Client: The site on this HD domain-containing protein from Bacteroidota mixes aromatic and aliphatic side chains with many arginines and lysines. How does a minibinder cover the oily parts while accommodating all that charge?

The target sequence: MNDLILERAITEVLQPETELEKKLMEDPEFRKGLMWGKPRRGHPEGEVYKHIREVLDNIDQLNTSEEQRQQLRLIAFVHDTFKHIEDRSHPRNWNLHHSKIARRFMENWTDDEVVLDIIEMHDDVYHIWRFFHLYHNVEKGERRKARFLERIGDNLQLYALFFRCDTLTGDKDQRPLKWFEETML

The starting binder: MKDIDFSKLDVNNEQDFAILAEQYIRFIQGGPPLKSLAEVTPEEKEQLKEVKAEAVDLQNRDDQ

Structure prediction before any mutation:
Amino acid sequence: MNDLILERAITEVLQPETELEKKLMEDPEFRKGLMWGKPRRGHPEGEVYKHIREVLDNIDQLNTSEEQRQQLRLIAFVHDTFKHIEDRSHPRNWNLHHSKIARRFMENWTDDEVVLDIIEMHDDVYHIWRFFHLYHNVEKGERRKARFLERIGDNLQLYALFFRCDTLTGDKDQRPLKWFEETML
Amino acid sequence: MKDIDFSKLDVNNEQDFAILAEQYIRFIQGGPPLKSLAEVTPEEKEQLKEVKAEAVDLQNRDDQ
């Protein structure tokens, strides 16, 4: 019964709209992921579902087609929801990064490759930014940037909308977003 | 941070890495800046080790 009370509270916050969104919220592992997280820098809101609400609010401020809005909402629901089980060992197994886990999970729920690719790649721009601005490894930064642009292809604009909505949350540093919008769009 | 020439910092040098890690910790944690590297607490030393490990892991990532 505590699980049902918690499910209702999360549902009231997220306000799922599509049948797919509603079914995702019934999945037990997905629900565990929604509840993961504590208040911290970058995420003062704490749990993943609270971060998702902020992203969804930002998506509603965009001027997109309904199809794009539904794609962005689905990406928002899923992109961070598997952080509770990602590998944090060193050296890291990158096949168990939360973005890869989220993509594999969502392959059972949708065939929309645009949604799946953006979920999988949602940290890529931030990682490229770190190469240029924190690690000062321009050679790897340029290679990762070129690979990213090749992989994202025609979906770059939708990716950029998601990255903006995800970055304009909590107390996140805005430097990666500004850099991305100035140099890659 | 305009005064620091980050292109000259060596991740494998302990002092240089501490500068990179302080910048990174400030970036992701939003906490107050470290007053100096000589005042690093035991908890901050653990955070610096983790930041270094994450930086190494990402730089060695080969599936991208």
């Amino acid at each position: 019964m505590n699980d049902l009370i918690l499910e209702r509270a999360i549902t009231e916050v997220l306000q799922p709209e599509t049948e797919l969104e509603k079914k995702l919220m019934e999945d037990p592992e997905f629900r565990k992921g929604l509840m993961w997280g504590k208040p911290r820098r970058g995420h003062p809101e704490g749990e993943v579902y609270k971060h998702i609400r902020e992203v969804l609010d930002n998506i509603d401020q965009l001027n997109t087609s309904e199809e794009q809005r539904q794609q962005l909402r689905l990406i928002a629901f899923v992109h961070d929801t598997f952080k509770h089980i990602e590998d944090r060992s060193h050296p890291r197994n990158w096949n168990l990064h939360h973005s890869k886990i989220a993509r594999r999970f969502m392959e059972n729920w949708t065939d929309d490759e645009v949604v799946l690719d953006i979920i999988e790649m949602h940290d890529d721009v931030y990682h490229i930014w770190r190469f240029f601005h924190l690690y000062h490894n321009v050679e790897k930064g340029e290679r990762r940037k070129a690979r990213f642009l090749e992989r994202i292809g025609d979906n770059l604009q939708l990716y950029a909308l998601f990255f903006r909505c995800d970055t304009l949350t909590g107390d996140k540093d805005q430097r990666p977003l500004k850099w991305f919008e100035e140099t890659m769009l | 941070m305009k005064d620091i020439d980050f292109s000259k910092l060596d991740v494998n040098n302990e002092q240089d890495f501490a500068i990179l890690a302080e910048q990174y910790i400030r970036f992701i944690q939003g906490g107050p800046p470290l007053k100096s590297l000589a005042e690093v607490t035991p908890e901050e030393k653990e955070q610096l080790k983790e930041v270094k490990a994450e930086a190494v892991d990402l730089q060695n990532r080969d599936d991208q």

Consultant: We can compare each variant with the parent sequence, meaning the best design so far. All structures and binding outcomes here come from computation, not measurement.

Client: What happens with threonine in place of Glu54, in the binder's second helix?

Consultant: Computed binding stays about level, so the parent sequence stands. Glu54 only grazes the target's His90, Arg92 and Arg130, so there may be little to lose. The variant has no reliable structure to confirm that.

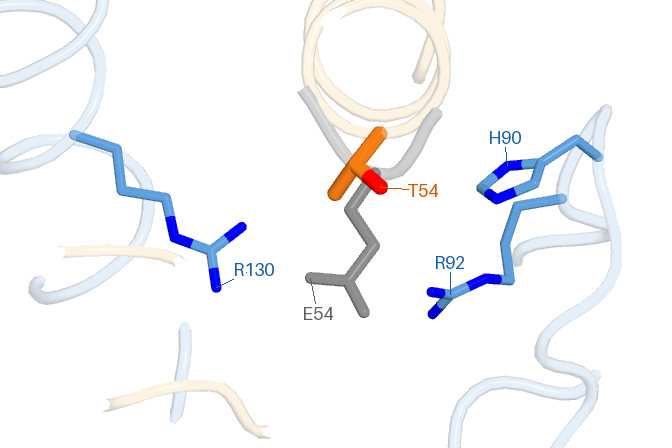
Threonine (orange) in place of Glu54 (gray), with the target's His90, Arg92 and Arg130 in blue. Dashes in these pictures mark polar contacts in a single prediction; some don't hold up in repeat predictions, and the text doesn't count them.

Client: And histidine in place of Glu54?

Consultant: That is predicted to be harmful. Since threonine is tolerated, losing the negative charge is unlikely to be the whole reason. A bulky ring may fit poorly here, though its placement is uncertain.

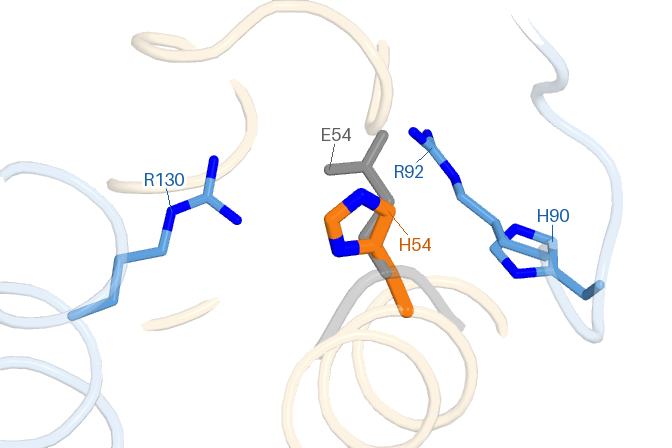
Histidine in place of Glu54, with the target's His90, Arg92 and Arg130.

Client: What about combining histidine in place of Leu20, arginine in place of Phe27 and lysine in place of Arg61?

Consultant: The modelled interaction gets weaker. In the binder's first helix, Leu20 brushes target Leu134 and Phe27 rests against target Trp129, while Arg61 in the tail lies on target Trp94. Making hydrophobic positions polar could be the cost, but without a dependable structure or separate variants, no single mutation can be blamed.

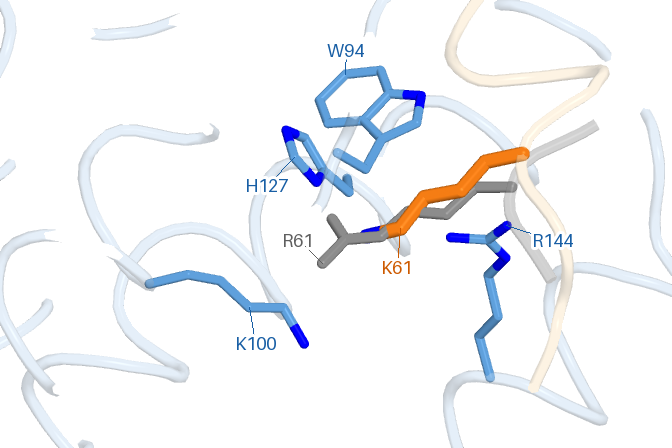
Lysine in place of Arg61, with the target's Trp94, Lys100, His127 and Arg144.

Client: How does isoleucine in place of Arg26, in the first helix, fare?

Consultant: Computed binding goes up, and this becomes the parent sequence. Arg26 has no lasting contact, whereas isoleucine nestles against the target's Trp129, Arg130, Leu134 and Asp173. It probably helps by covering hydrophobic surface and removing a positive charge near Arg130. The binder also shifts: its N-terminus gains contacts with target His136 and Asn137, while some others go, including the salt bridge from its Asp63 to target Lys100.

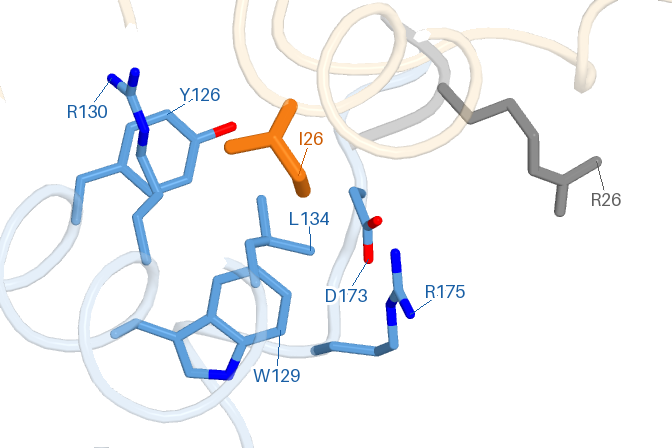
Isoleucine in place of Arg26, with the old binder overlaid on the new pose beside the target's Trp129, Arg130, Leu134 and Asp173.

Client: What does proline in place of Ala53 do?

Consultant: This variant is expected to be a weaker binder, so alanine stays. Both residues touch target His90, but proline lacks the amide hydrogen needed for helical hydrogen bonding and may distort the second helix. Elsewhere, binder Ile4 loses its backbone hydrogen bond to target Tyr135.

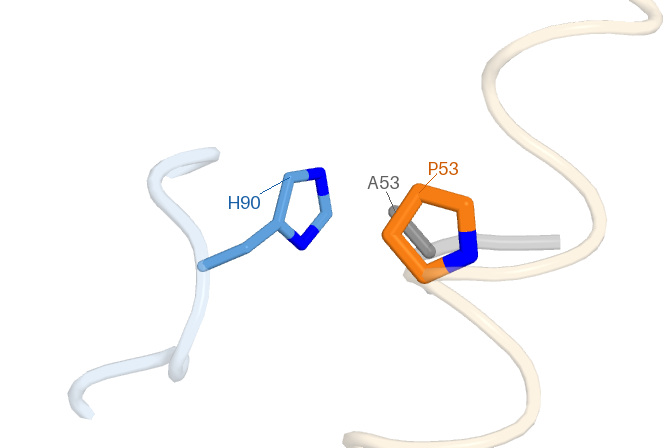
Proline in place of Ala53, with the target's His90.

Client: And asparagine in place of Gln29, in the loop after the first helix?

Consultant: It is predicted to be harmless, but is not kept. Gln29 touches target Tyr126, hydrogen-bonds to Lys172 and pairs its backbone with that of Asp173. The shorter asparagine gives up those bonds and sits against target Gly42 and Lys172, suggesting that this loop has more than one acceptable arrangement.

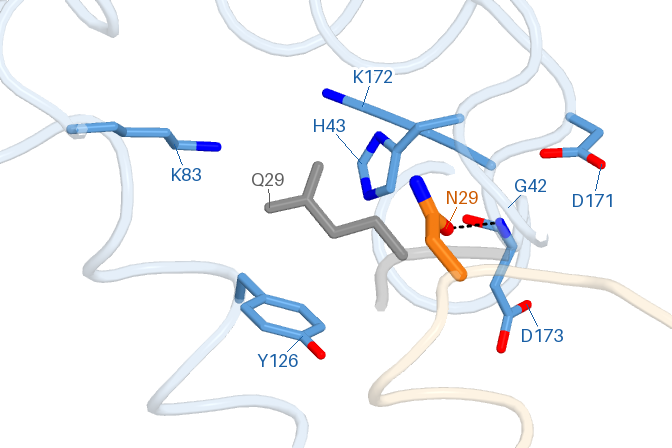
Asparagine in place of Gln29, with the target's Gly42, Tyr126, Lys172 and Asp173.

Client: What about tyrosine in place of Arg61?

Consultant: Computed binding hardly moves, and arginine remains. Either residue leans on target Trp94 and hydrogen-bonds through its backbone to Arg144. Tyrosine removes a positive charge near the target's Lys100 and Arg144, but that repulsion apparently costs little.

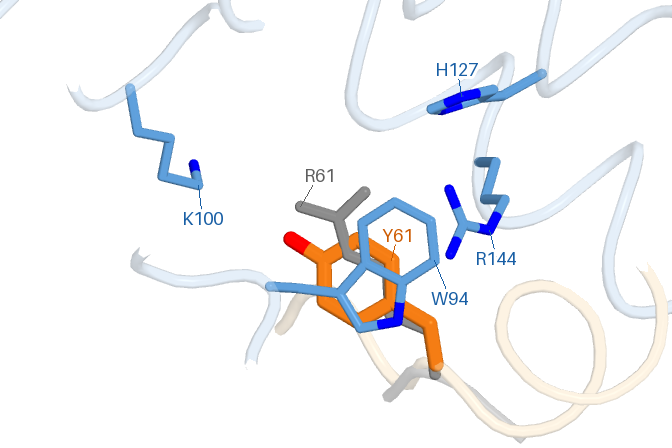
Tyrosine in place of Arg61, with the target's Trp94, Lys100 and Arg144.

Client: And tyrosine in place of Gln23, in the first helix?

Consultant: Computed binding goes down, so the mutation is dropped. Gln23 only skims the target's Arg130, Leu134 and Tyr135. Tyrosine presses against Leu134, but binder Ala55 and Leu58 lose contact with target Tyr135 and Phe131, respectively. The large ring may disturb how the second helix sits.

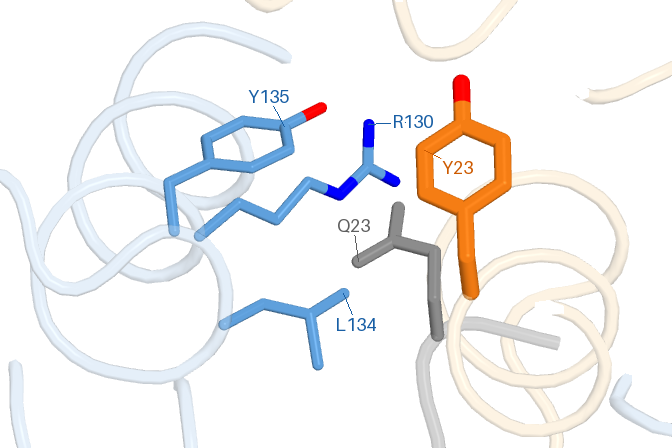
Tyrosine in place of Gln23, with the target's Arg130, Leu134 and Tyr135.

Client: What happens with arginine in place of Asp57, in the second helix?

Consultant: The modelled interaction gets far weaker. Asp57 fits against the target loop from His90 to Arg92, hydrogen-bonding to His90 and the Arg92 backbone, while its own backbone bonds to target Trp94. The variant cannot be placed reliably, but a long, positive side chain probably cannot reproduce that network and may repel Arg92. Aspartate stays.

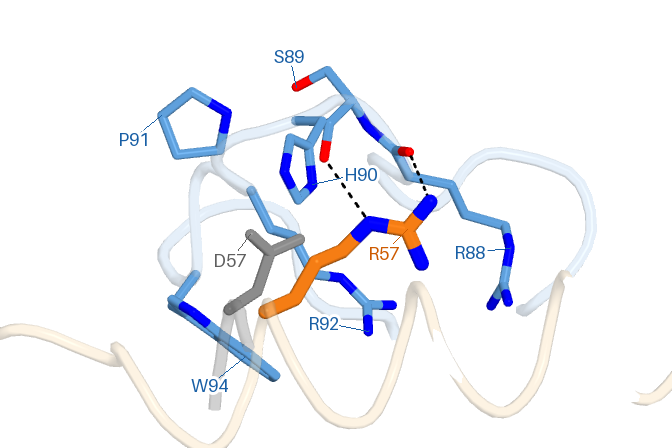
Arginine in place of Asp57, with the target's His90, Pro91, Arg92 and Trp94.

Client: How about glutamine in place of Asp3, glycine in place of Gln29 and glutamate in place of Leu58, all together?

Consultant: The combination is predicted to be helpful and becomes the parent sequence. Gln3 keeps the hydrogen bond to target Asn137. Gly29 sheds the contacts with target Tyr126 and Lys172 but retains the backbone bond to Asp173.

In the second helix, Glu58 lies among the target's Trp94, His127, Phe131 and Tyr135, as leucine does, and adds a salt bridge to Arg130 and a hydrogen bond to Tyr135. That chemistry plausibly suits an aromatic pocket containing a positive charge, though no mutation can take the credit alone. Elsewhere, binder Glu44 gains a salt bridge to target Arg41, and binder Asp57 loses its backbone bond to target Trp94.

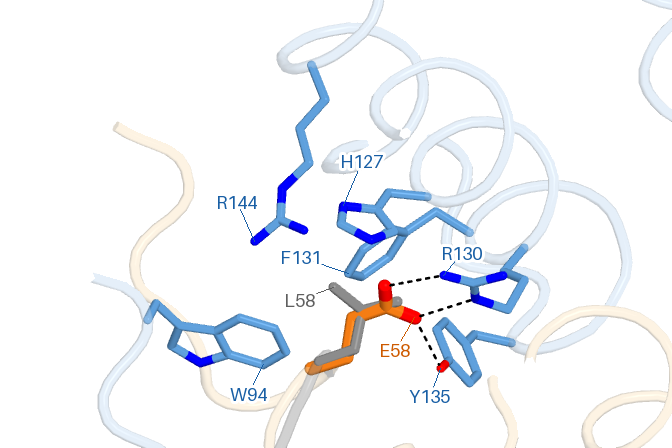
Glutamate in place of Leu58, with the target's Trp94, His127, Arg130, Phe131 and Tyr135.

Client: On that background, what does phenylalanine in place of Arg61 do?

Consultant: The variant is expected to bind about as well, and the parent sequence stands. The contact with target Trp94 and the backbone bond to Arg144 persist. As with tyrosine, a ring seems to serve as well as arginine's long side chain.

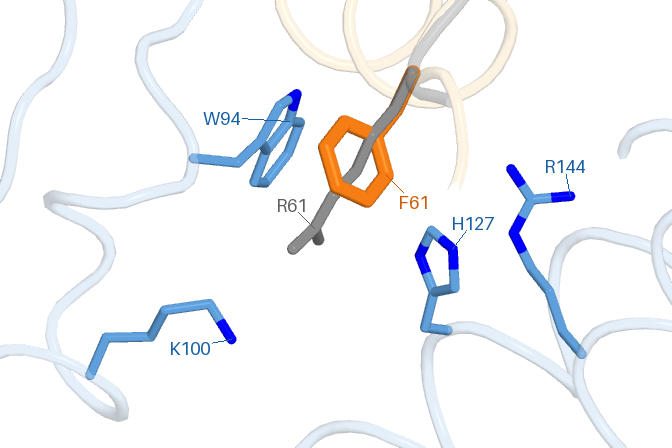
Phenylalanine in place of Arg61, with the target's Trp94, Lys100 and Arg144.

Client: And glutamine in place of Ala53?

Consultant: The modelled interaction is essentially unchanged, so alanine is retained. Glutamine still meets target His90, although binder Ile26 loses touch with target Trp129. There appears to be room here, which suggests that proline's problem is its effect on the backbone.

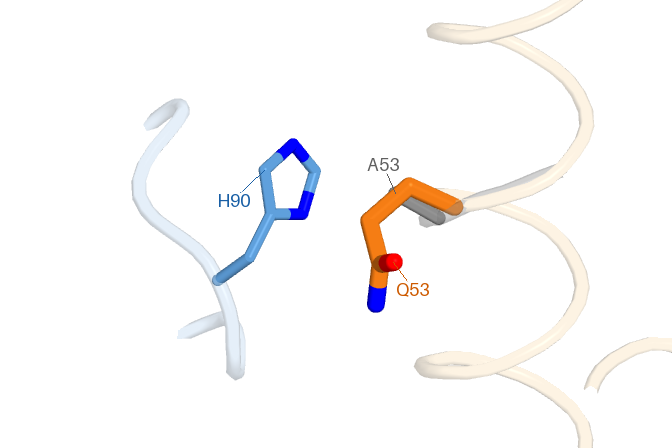
Glutamine in place of Ala53, with the target's His90.

Client: What about aspartate in place of Glu44, in the second helix?

Consultant: This mutation is predicted to be neutral and is not carried forward. The shorter acid loses the salt bridge to target Arg41. That pairing seems to contribute little, as is common where water competes for the charges.

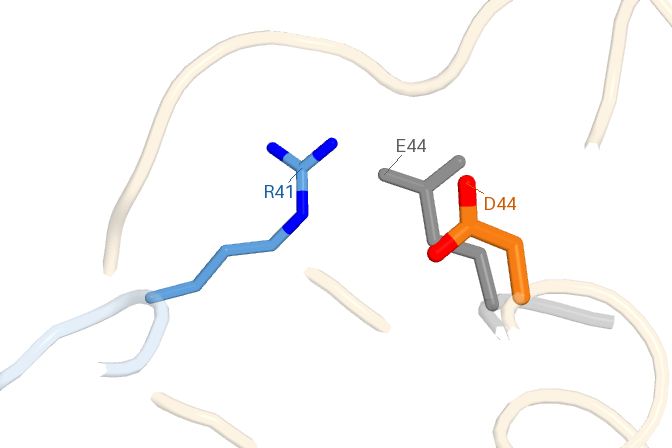
Aspartate in place of Glu44, with the target's Arg41.

Client: What if we restore glutamine in place of Gly29?

Consultant: Computed binding holds steady, and glycine stays. Glutamine regains contact with target Tyr126, and both residues make the backbone bond to Asp173. The triple variant's advantage therefore probably comes from Glu58, Gln3 or both.

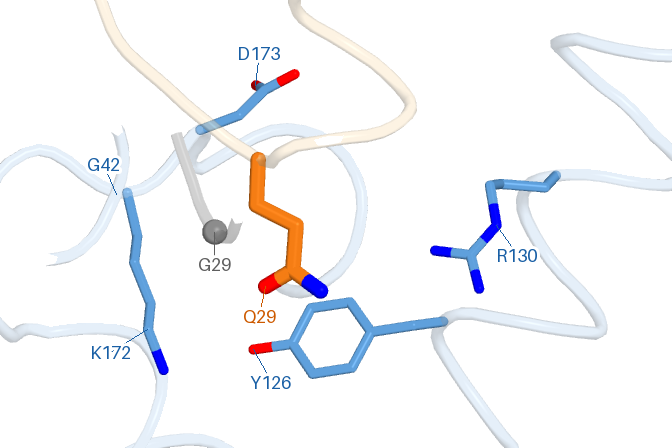
Glutamine in place of Gly29, with the target's Tyr126, Lys172 and Asp173.

Client: And alanine in place of Gln23?

Consultant: This is expected to be a far stronger binder, and the mutation is kept. In the parent sequence, Gln23 now touches the target's Leu134 and Tyr135 and hydrogen-bonds to the latter. Alanine keeps only the Leu134 contact, so the contacts alone do not explain the gain. A small, helix-favoring residue may let the surfaces fit more comfortably, consistent with the weaker prediction for tyrosine.

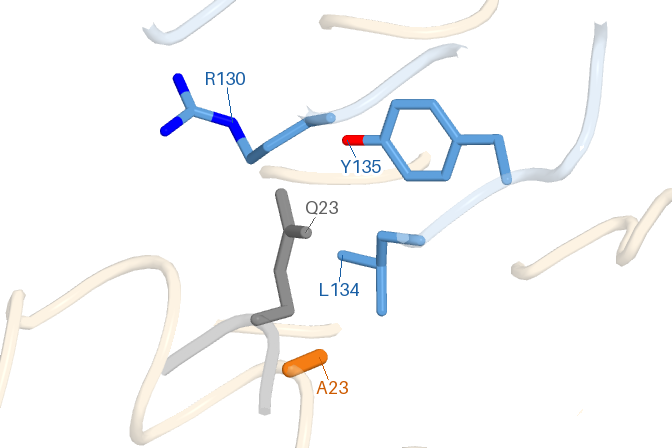
Alanine in place of Gln23, with the target's Arg130, Leu134 and Tyr135.

Client: Which design comes out best overall?

Consultant: The one carrying Gln3, Ala23, Ile26, Gly29 and Glu58. Its interface is confidently modelled, and its predicted binding is far stronger than the starting binder's.

Its sequence: MKQIDFSKLDVNNEQDFAILAEAYIIFIGGGPPLKSLAEVTPEEKEQLKEVKAEAVDEQNRDDQ

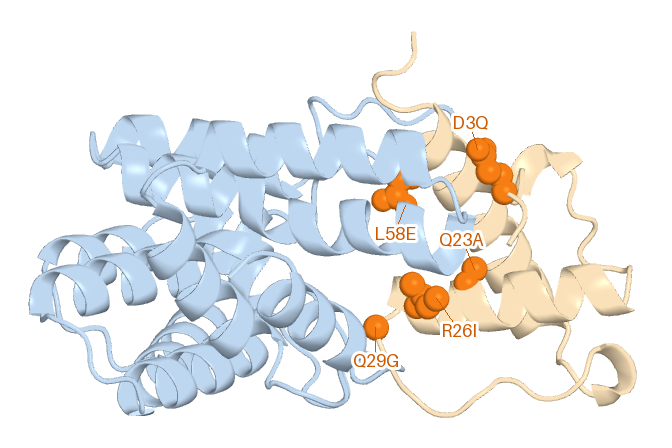
The final complex, with the target pale blue, the binder pale orange and side chains that differ from the start as orange spheres.

Client: So what does this target want from a binder?

Consultant: On the binder's first helix, the predictions favor a small residue at 23 and a hydrophobic one at 26, which join Phe27 around target Leu134. On the second helix, they favor aspartate at 57 against the target's His90 loop. Glutamate at 58 appears to suit the aromatic pocket by target Arg130, though its effect is never isolated.

Binder positions 29, 44 and 61 tolerate the single mutations tried, with 29 and 61 contributing partly through their backbones. The predictions argue against a bulky ring at 23, arginine at 26 or 57, proline at 53 and histidine at 54. Less certainly, they also disfavor making positions 20 and 27 polar.